# Substitutions in a nanobody against enamine/imine deaminase

The target was enamine/imine deaminase: MTVTHHDSNARMSQITVHNGTVYLAGQVPSDPSADMRGQTEQVLARIDDLLARAGTSKAQLIAAQIWVTSMAEFDQMNAAWDSWVVPGRPPVRAAVEAKLAKPEWKVEIMVTAALPEG

The starting nanobody, numbered sequentially along its chain, was: EVQVVESGGGLVQPGGSLRLSCAASGFTVSFSKLVVGWYRQAPGNQHERVAIILPIGITVYPDSVKGRFTISRDNAKNTGYLQMNSLKSEDTAVYYCAAIEPGDGLTWYWGQGTQVTVSS

The predicted pose of the binder on its target:
Amino acid sequence: MTVTHHDSNARMSQITVHNGTVYLAGQVPSDPSADMRGQTEQVLARIDDLLARAGTSKAQLIAAQIWVTSMAEFDQMNAAWDSWVVPGRPPVRAAVEAKLAKPEWKVEIMVTAALPEG
Amino acid sequence: EVQVVESGGGLVQPGGSLRLSCAASGFTVSFSKLVVGWYRQAPGNQHERVAIILPIGITVYPDSVKGRFTISRDNAKNTGYLQMNSLKSEDTAVYYCAAIEPGDGLTWYWGQGTQVTVSS
Repeated sequence: MTVTHHDSNARMSQITVHNGTVYLAGQVPSDPSADMRGQTEQVLARIDDLLARAGTSKAQLIAAQIWVTSMAEFDQMNAAWDSWVVPGRPPVRAAVEAKLAKPEWKVEIMVTAALPEG
Repeated sequence: EVQVVESGGGLVQPGGSLRLSCAASGFTVSFSKLVVGWYRQAPGNQHERVAIILPIGITVYPDSVKGRFTISRDNAKNTGYLQMNSLKSEDTAVYYCAAIEPGDGLTWYWGQGTQVTVSS
């Protein structure tokens, strides 16, 4: 099975597909002036857009990796996440503290999802 | 009302070709945002996905048809296609088109099926 790539530049792809699995690049907030909850909502909305463009949805999530810059704001991240995730269909998840590539980013999320199987 | 209608099935000799069409109508979203898939079922077997084309144009095939079948779409005509070449007797099945609408989940719309028979 060949890996396919979409929305790529010289460094990375936003979407890859292999063996019926969709992999998204880590997503970061577009407007980092928002608080942790607001930044998380932006990231999740971007994930929704990319999943739909890849022909799938958050009901098909397999896995999520979440990085936050401060555990003091962890509950704010989860407030956005819990409102967004499909009841009964949560992915496996790890959420950890890490320094991100820009100091104003509070959160980054990377997901994988299944393509429609029938 | 949403409709998905297949056409183009029939009887063909081994080694022959057929082109299936899948006309979609009644969707409130653009056809370009839908996933189009072809599935088949032979008597006594489970449904098998034979081709899928994503909104971003990526195509996926199982090994059983790779290199022989090609899925495509014409968004201006709201139509998907399955070109089937080098047909074998084991390709004999009812072929179903599915249009799949992404949203919070996936909504599946199935056609009625079209018979493909590969026989001498």

Every structure and binding effect described here was a computational prediction, not a measurement.

1. The first variant was I52V + D104I. In the binder, Ile52 of CDR2 had no stable contact, while Asp104 of CDR3 hydrogen-bonded through its backbone to target Ser57. When modeled, the pair appeared to impair binding severely. No reliable bound arrangement emerged, so the contacts could not show which substitution was responsible, and the starting design remained the current lead.

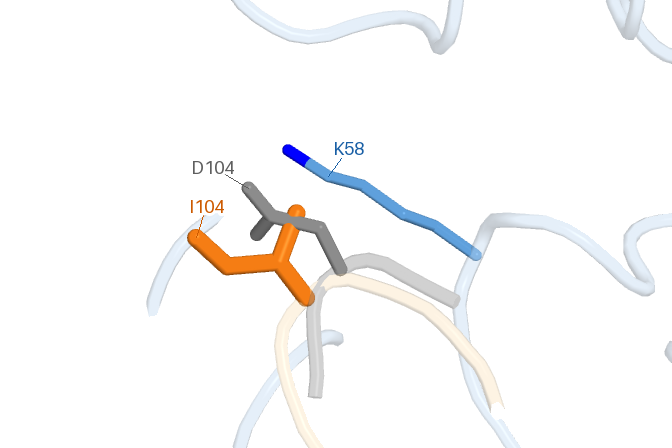
D104I near target Lys58, with the old side chain in gray, the new one in orange and the target in blue. Each close-up shows one of several predicted models, with close polar atoms joined by dashes; only those that persist from model to model count as bonds in the text.

2. I58V + W108S changed CDR2's Ile58, which rested against the target's strand residues Thr4 and Val17, and CDR3's Trp108, which lay along the target's tail at Pro116, Glu117 and Gly118. Per the model, affinity probably fell sharply. The binder could not be placed with confidence. Both side chains had shrunk, so lost surface contact was a plausible cause.

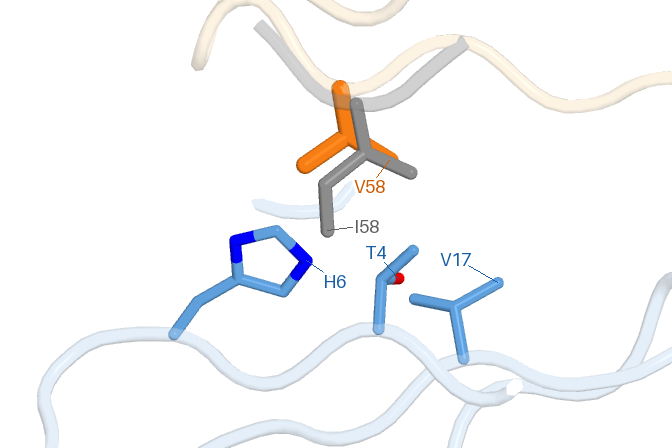
I58V beside target Thr4, His6 and Val17.

3. Next came V35T + D104P + G105E. Val35 in CDR1 sat against target Gly55, Asp104 bonded to target Ser57, and Gly105 in CDR3 grazed target Ser57 and Ala59. The binder ended up with about the same predicted affinity, and the substitutions were not kept. Glu105 reached target Ala59, but Thr35 only brushed target Gly55 and Pro104 lacked the hydrogen bond. Small gains and losses may have canceled.

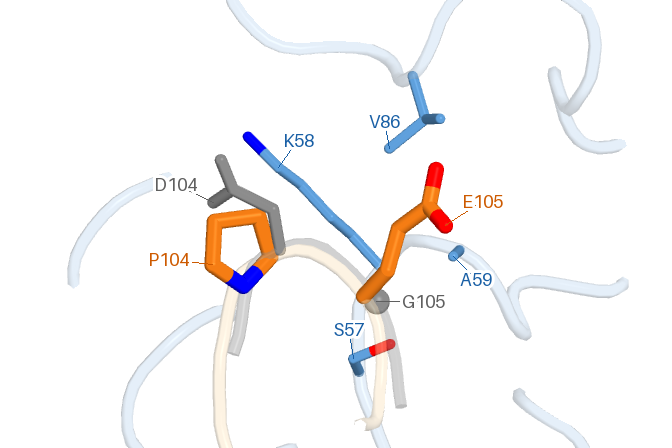
D104P + G105E with target Ser57, Lys58, Ala59 and Val86.

4. D104P + W108F replaced the aspartate bonded to target Ser57 and the tryptophan along the target's tail. This binder was predicted to hold far more loosely, and it yielded no dependable complex. Since Pro104 had been tolerated in variant 3, suspicion fell on Phe108, which is aromatic but lacks both tryptophan's breadth and its hydrogen-bond donor.

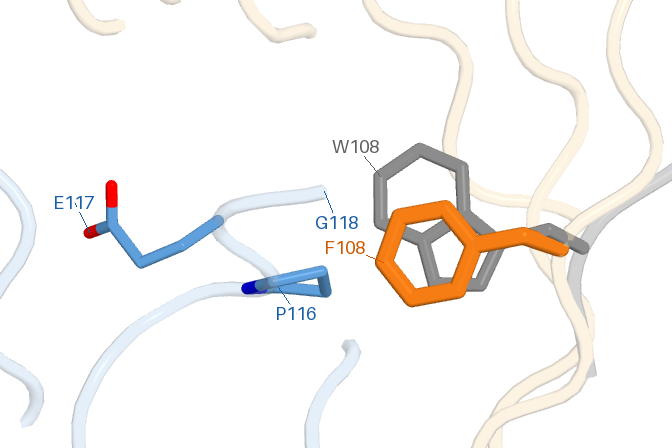
W108F against target Pro116, Glu117 and Gly118.

5. P102V + D104P + G105E lay wholly in CDR3. Pro102 had touched target Ala52 and Gly55, where a helix gives way to a loop, while Asp104 and Gly105 sat by target Ser57. The modeled combination appeared to impair binding, leaving no trustworthy contacts to inspect. The other two substitutions had been tolerated alongside V35T, which suggested that Pro102's rigid ring helped shape CDR3.

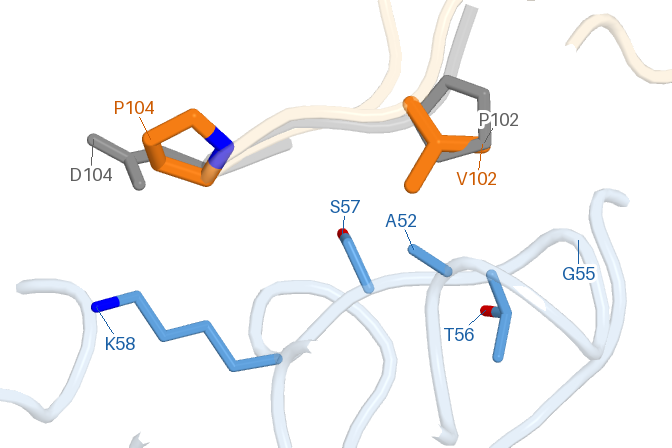
P102V + D104P near target Ala52, Gly55, Thr56 and Ser57.

6. S30P + W108P put prolines in place of CDR1's Ser30, which had no lasting contact, and Trp108, which covered target Pro116 through Gly118. According to the model, this probably lowered affinity a great deal. The binder's position became uncertain. Proline at 108 removed the aromatic ring and restricted the backbone, either of which could have hurt, though S30P may have contributed.

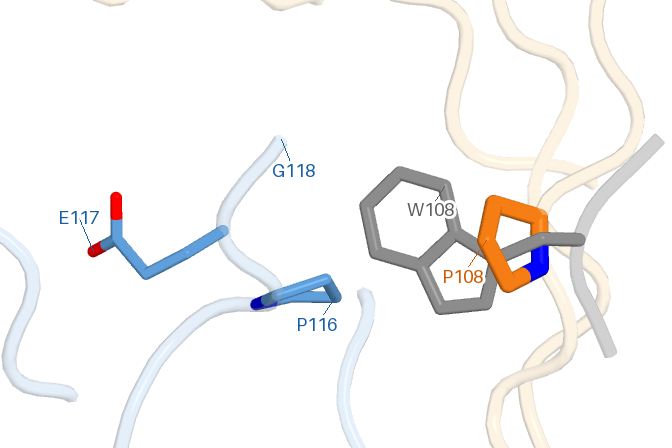
W108P beside target Pro116, Glu117 and Gly118.

7. G103E + D104S + L106M altered CDR3's Gly103 and Asp104, both by target Ser57, and Leu106, which nestled among target Thr56, Gln60 and Pro116. Predicted binding ended up about as good as before, so the current lead stayed. Met106 kept leucine's partners and added target Ser57, Glu103 skimmed target Ala52, and Ser104 had no steady partner. Methionine seemed a reasonable hydrophobic stand-in for leucine.

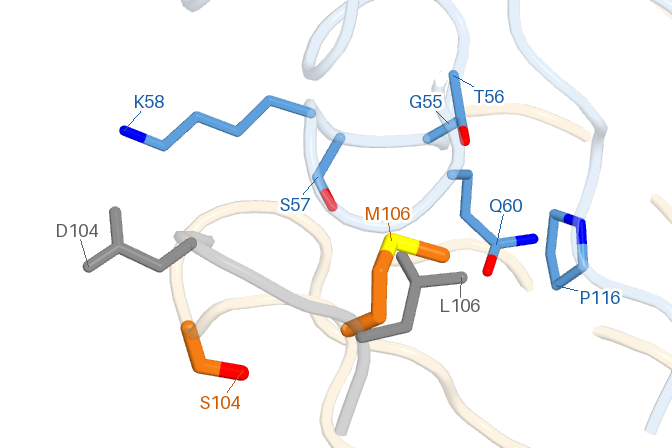
L106M + D104S with target Thr56, Ser57, Gln60 and Pro116.

8. I58W + P102H brought larger rings to the binder positions facing target Thr4 and Val17 (Ile58) and target Ala52 and Gly55 (Pro102). For this pair, the prediction was much looser binding. No convincing complex formed in the model. Tryptophan may have fitted poorly against the strands, or CDR3 may have missed its proline.

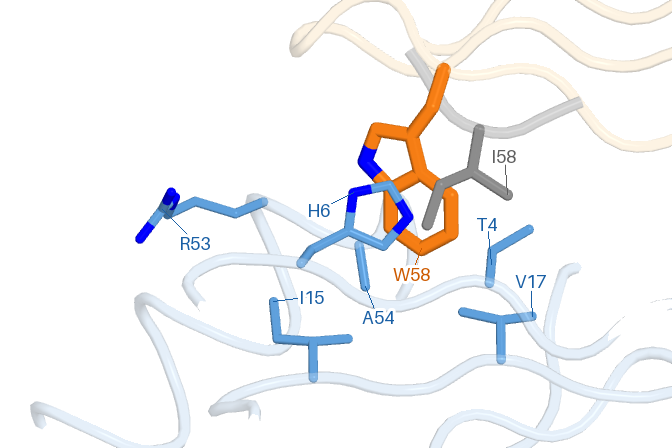
I58W near target Thr4, His6, Ile15 and Val17.

9. I58L + L106E reshaped the isoleucine on target Thr4 and Val17 and replaced the leucine among target Thr56, Gln60 and Pro116. In the model, it appeared to weaken binding greatly, and the interface could not be resolved. A charged glutamate would probably be costly against the nonpolar ring of target Pro116, although its effect could not be separated from that of I58L.

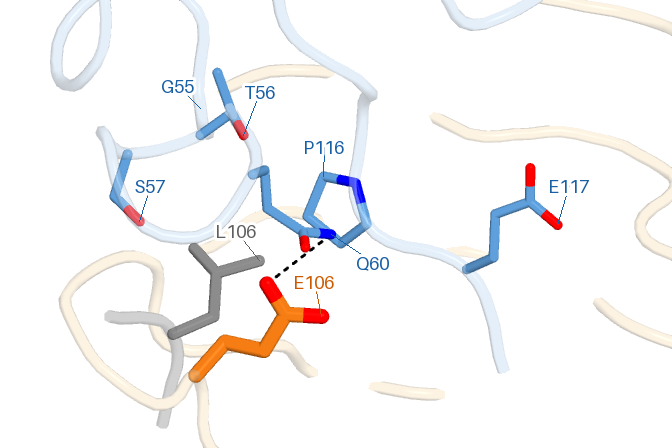
L106E among target Thr56, Gln60, Pro116 and Glu117.

10. I56E + W108R introduced two charges. CDR2's Ile56 had contacted target His6, Ile15, Arg53 and Ala54, sharing a backbone hydrogen bond with Arg53, and Trp108 had lined the target's tail. Computed affinity dropped steeply, with no credible placement of the binder. Both sites may have been poorly suited to burying a charge.

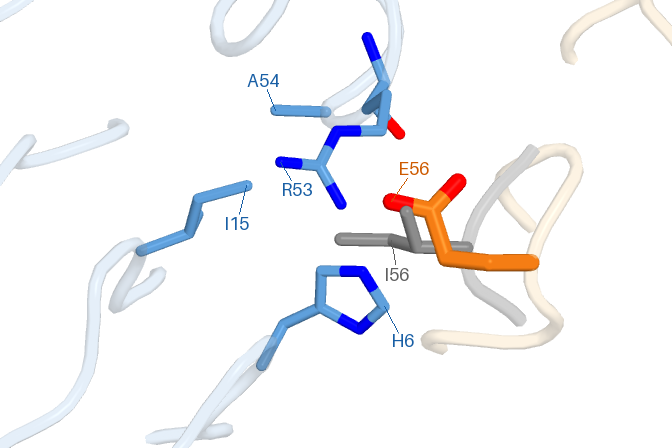
I56E with target His6, Ile15, Arg53 and Ala54.

11. P55Q + W108Y changed CDR2's Pro55, which leaned on target Arg53 and Gly55, and Trp108 on target Pro116 through Gly118. The binder ended up with better predicted binding and became the current lead. Gln55 hydrogen-bonded to the backbone of target Ala52 and Gly55, while Tyr108 stayed against target Pro116 and bonded to the backbone of Glu117 and Gly118. The binder's framework residues Tyr39 and His47 also gained bonds to the tail, though Ile56 lost its hold on target Arg53. Pairing polar groups with exposed target backbone probably helped, but neither substitution could be credited alone.

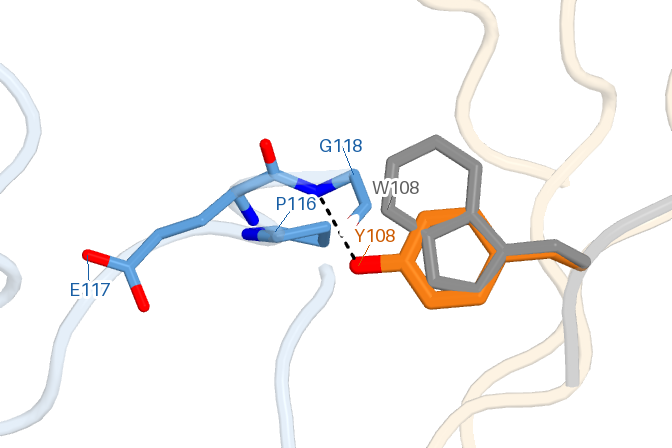
W108Y against target Pro116, Glu117 and Gly118.

12. I100M + D104T + Y108F was built on that new lead. In CDR3, Ile100 touched target Pro116, Asp104 now only skimmed the region around target Ser57, and Tyr108 bonded to the tail. Once modeled, the trio appeared to impair binding badly and gave no reliable structure. Phenylalanine lacks tyrosine's hydroxyl, so lost hydrogen bonding was a likely contributor, in keeping with variant 4.

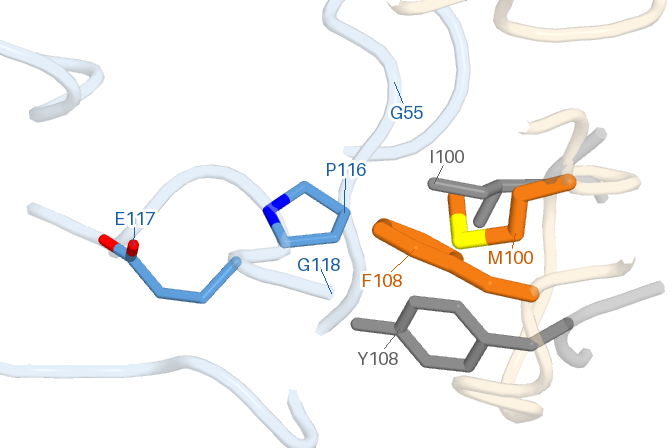
Y108F + I100M near target Gly55, Pro116, Glu117 and Gly118.

13. L54K + Q55M + G105L replaced CDR2's Leu54, which met target Leu115, along with Gln55, bonded to target Ala52 and Gly55, and Gly105, close to target Ser57 and Ala59. Per the model, affinity probably suffered heavily. The bound geometry was unclear, but placing a charge beside a target leucine and removing glutamine's amide were both plausible penalties.

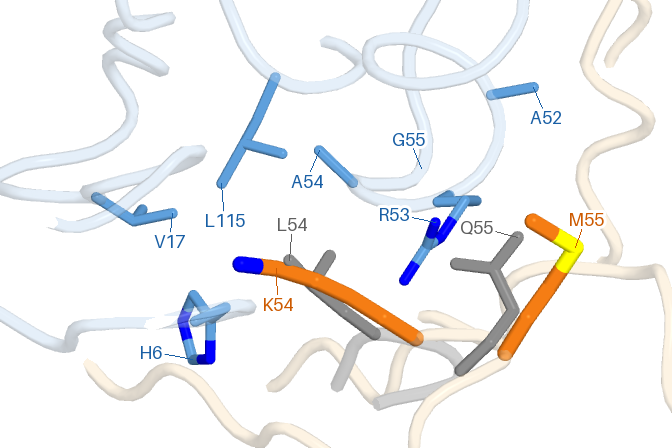
L54K + Q55M with target Ala52, Gly55 and Leu115.

14. I56Q + I58Y changed the CDR2 residues facing the target's strands, Ile56 at His6 and Ile58 at Thr4 and Val17. Predicted binding came out much as before, and the pair was not carried forward. Tyr58 kept those contacts and bonded to the backbone of target Thr2. However, Gln56 only grazed target His6 and Arg53, and binder His47 lost its bond to target Glu117, perhaps offsetting the gain.

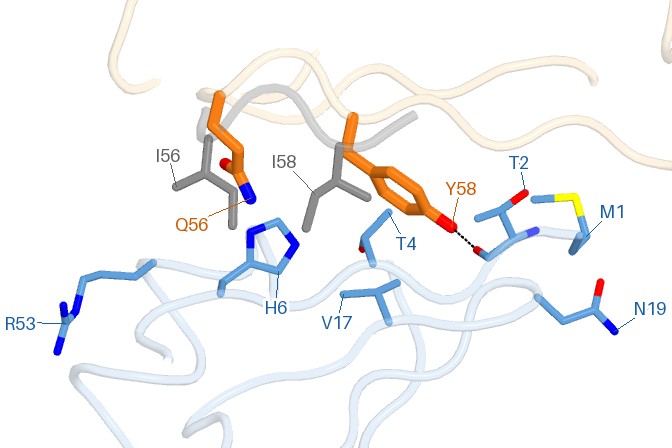
I58Y + I56Q beside target Thr2, Thr4, His6, Val17 and Arg53.

15. Q55P + P102V + D104P restored the original residue at 55 and moved a proline along CDR3. Gln55 and Pro102 had both engaged target Ala52 and Gly55, and Asp104 had brushed target Ser57. This version was predicted to bind far more loosely. Pro55 touched target Gly55 without glutamine's hydrogen bonds, Val102 kept proline's partners, and Pro104 made a backbone bond to target Ser57. The missing amide or a floppier loop at 102 could have explained the drop.

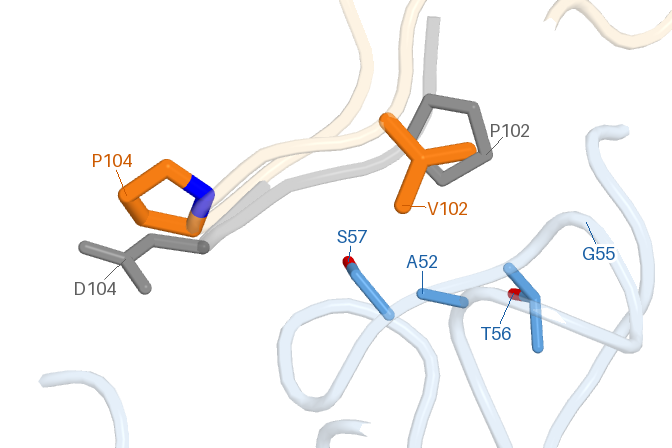
P102V + D104P with target Ala52, Gly55, Thr56 and Ser57.

16. E101R + D104P removed two acidic residues from CDR3: Glu101, which had no persistent contact, and Asp104, which lightly touched target Ser57, Lys58, Ala59 and Val86. The modeled pair appeared to enhance binding, and both joined the current lead. Neither new residue made firm contact, but binder Pro102 now reached target Thr56, and binder Gly103 formed a backbone-to-backbone hydrogen bond with it. The benefit was possibly indirect, through loop shape or overall charge.

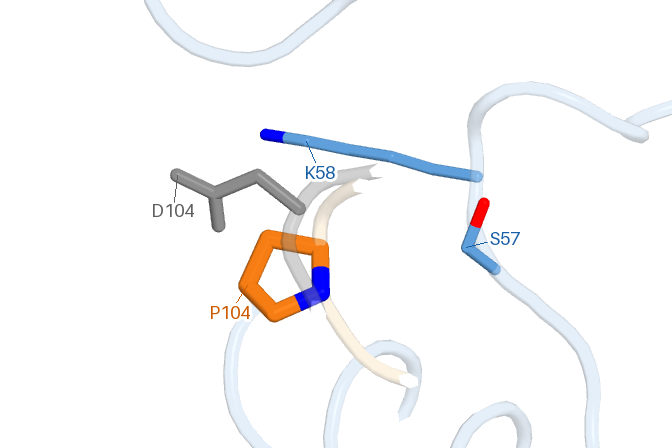
D104P near target Ser57 and Lys58.

17. I56W + Y61V + G103S changed Ile56 on target His6, CDR2's Tyr61 at the edge of target Met1, and Gly103 with its bond to target Thr56. By the model's estimate, affinity probably rose, and all three were kept. Trp56 spread across target His6, Ile15 and Val17, while Val61 stayed peripheral and Ser103 gave up the bond. Broader coverage of this largely hydrophobic patch was the likeliest explanation, though I56W was not tested alone.

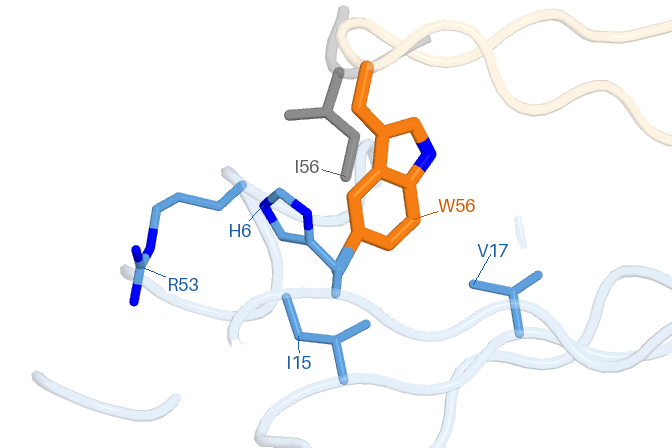
I56W with target His6, Ile15, Val17 and Arg53.

18. V60N + P102L replaced CDR2's Val60, in glancing contact with target Val17, Asn19, Gly20 and Leu115, and Pro102, set against target Ala52, Gly55 and Thr56. The binder ended up far worse in predicted binding. Leu102 kept the same partners and Asn60 met target Leu115, but binder Ile52 and Leu54 lost that leucine, and Gln55 lost its bond to target Ala52. A polar intrusion into the hydrophobic cluster, or a less rigid CDR3, may have been responsible.

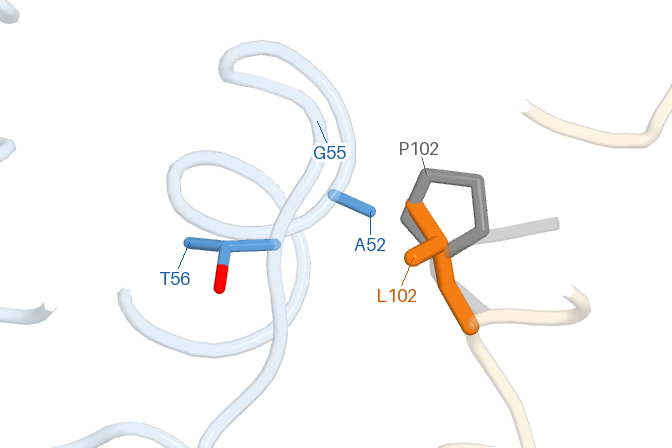
P102L beside target Ala52, Gly55 and Thr56.

19. V35N + I52F + S103I altered Val35 on target Gly55, Ile52, by now against target Leu115 and Pro116, and Ser103, just within reach of target Ala52. Here the binder was expected to hold much more loosely, and no dependable interface emerged. Phenylalanine may have crowded the target's tail, but the three effects could not be untangled.

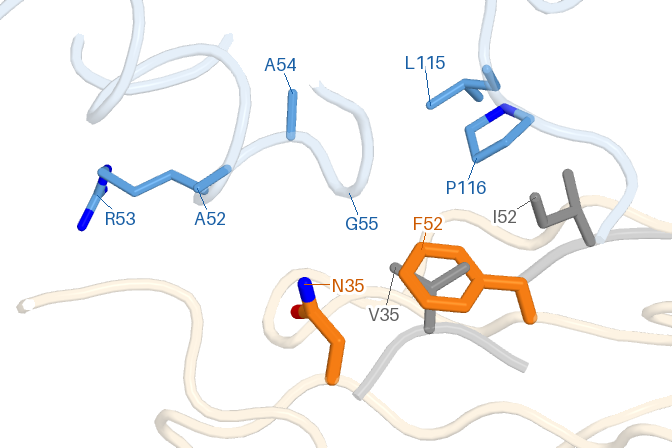
I52F + V35N near target Gly55, Leu115 and Pro116.

The best design overall was variant 17, which carried P55Q + I56W + Y61V + E101R + G103S + D104P + W108Y. It was predicted to bind far better than the starting nanobody, with a confidently modeled interface.

Its sequence was: EVQVVESGGGLVQPGGSLRLSCAASGFTVSFSKLVVGWYRQAPGNQHERVAIILQWGITVVPDSVKGRFTISRDNAKNTGYLQMNSLKSEDTAVYYCAAIRPSPGLTYYWGQGTQVTVSS

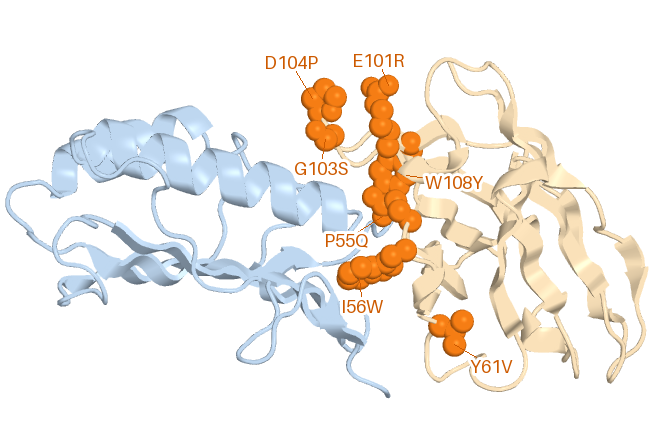
The whole final complex, with the target in pale blue, the binder in pale orange and the side chains that differ from the start as orange spheres.

The predictions favored a binder that held the target's tail, Leu115 through Gly118, in two ways. Aliphatic side chains at binder positions 52, 54, 100 and 106 surrounded target Leu115 and Pro116, while binder Tyr39, His47, Arg49 and Tyr108 hydrogen-bonded to the tail's backbone. Position 108 seemed to need an aromatic ring with a hydrogen-bond donor, as tyrosine and tryptophan provide.

Away from the tail, the favored binder laid a broad tryptophan at 56 over target His6, Ile15 and Val17, with isoleucine at 58 on target Thr4, where tyrosine was also tolerated. Around the end of the target's helix, it used glutamine at 55 to bond to the backbone of Ala52, valine at 35 against Gly55, and proline at 102 against Ala52, Gly55 and Thr56. Binder positions 103 to 105 made lighter contacts and accepted several side chains.

The predictions argued against charges at binder positions 54, 56, 106 and 108, against phenylalanine or a nonaromatic residue at 108, and against replacing Pro102, even with a residue that kept its contacts. Because every variant combined substitutions, these preferences were inferred from patterns across variants, and they were best supported at positions 102 and 108.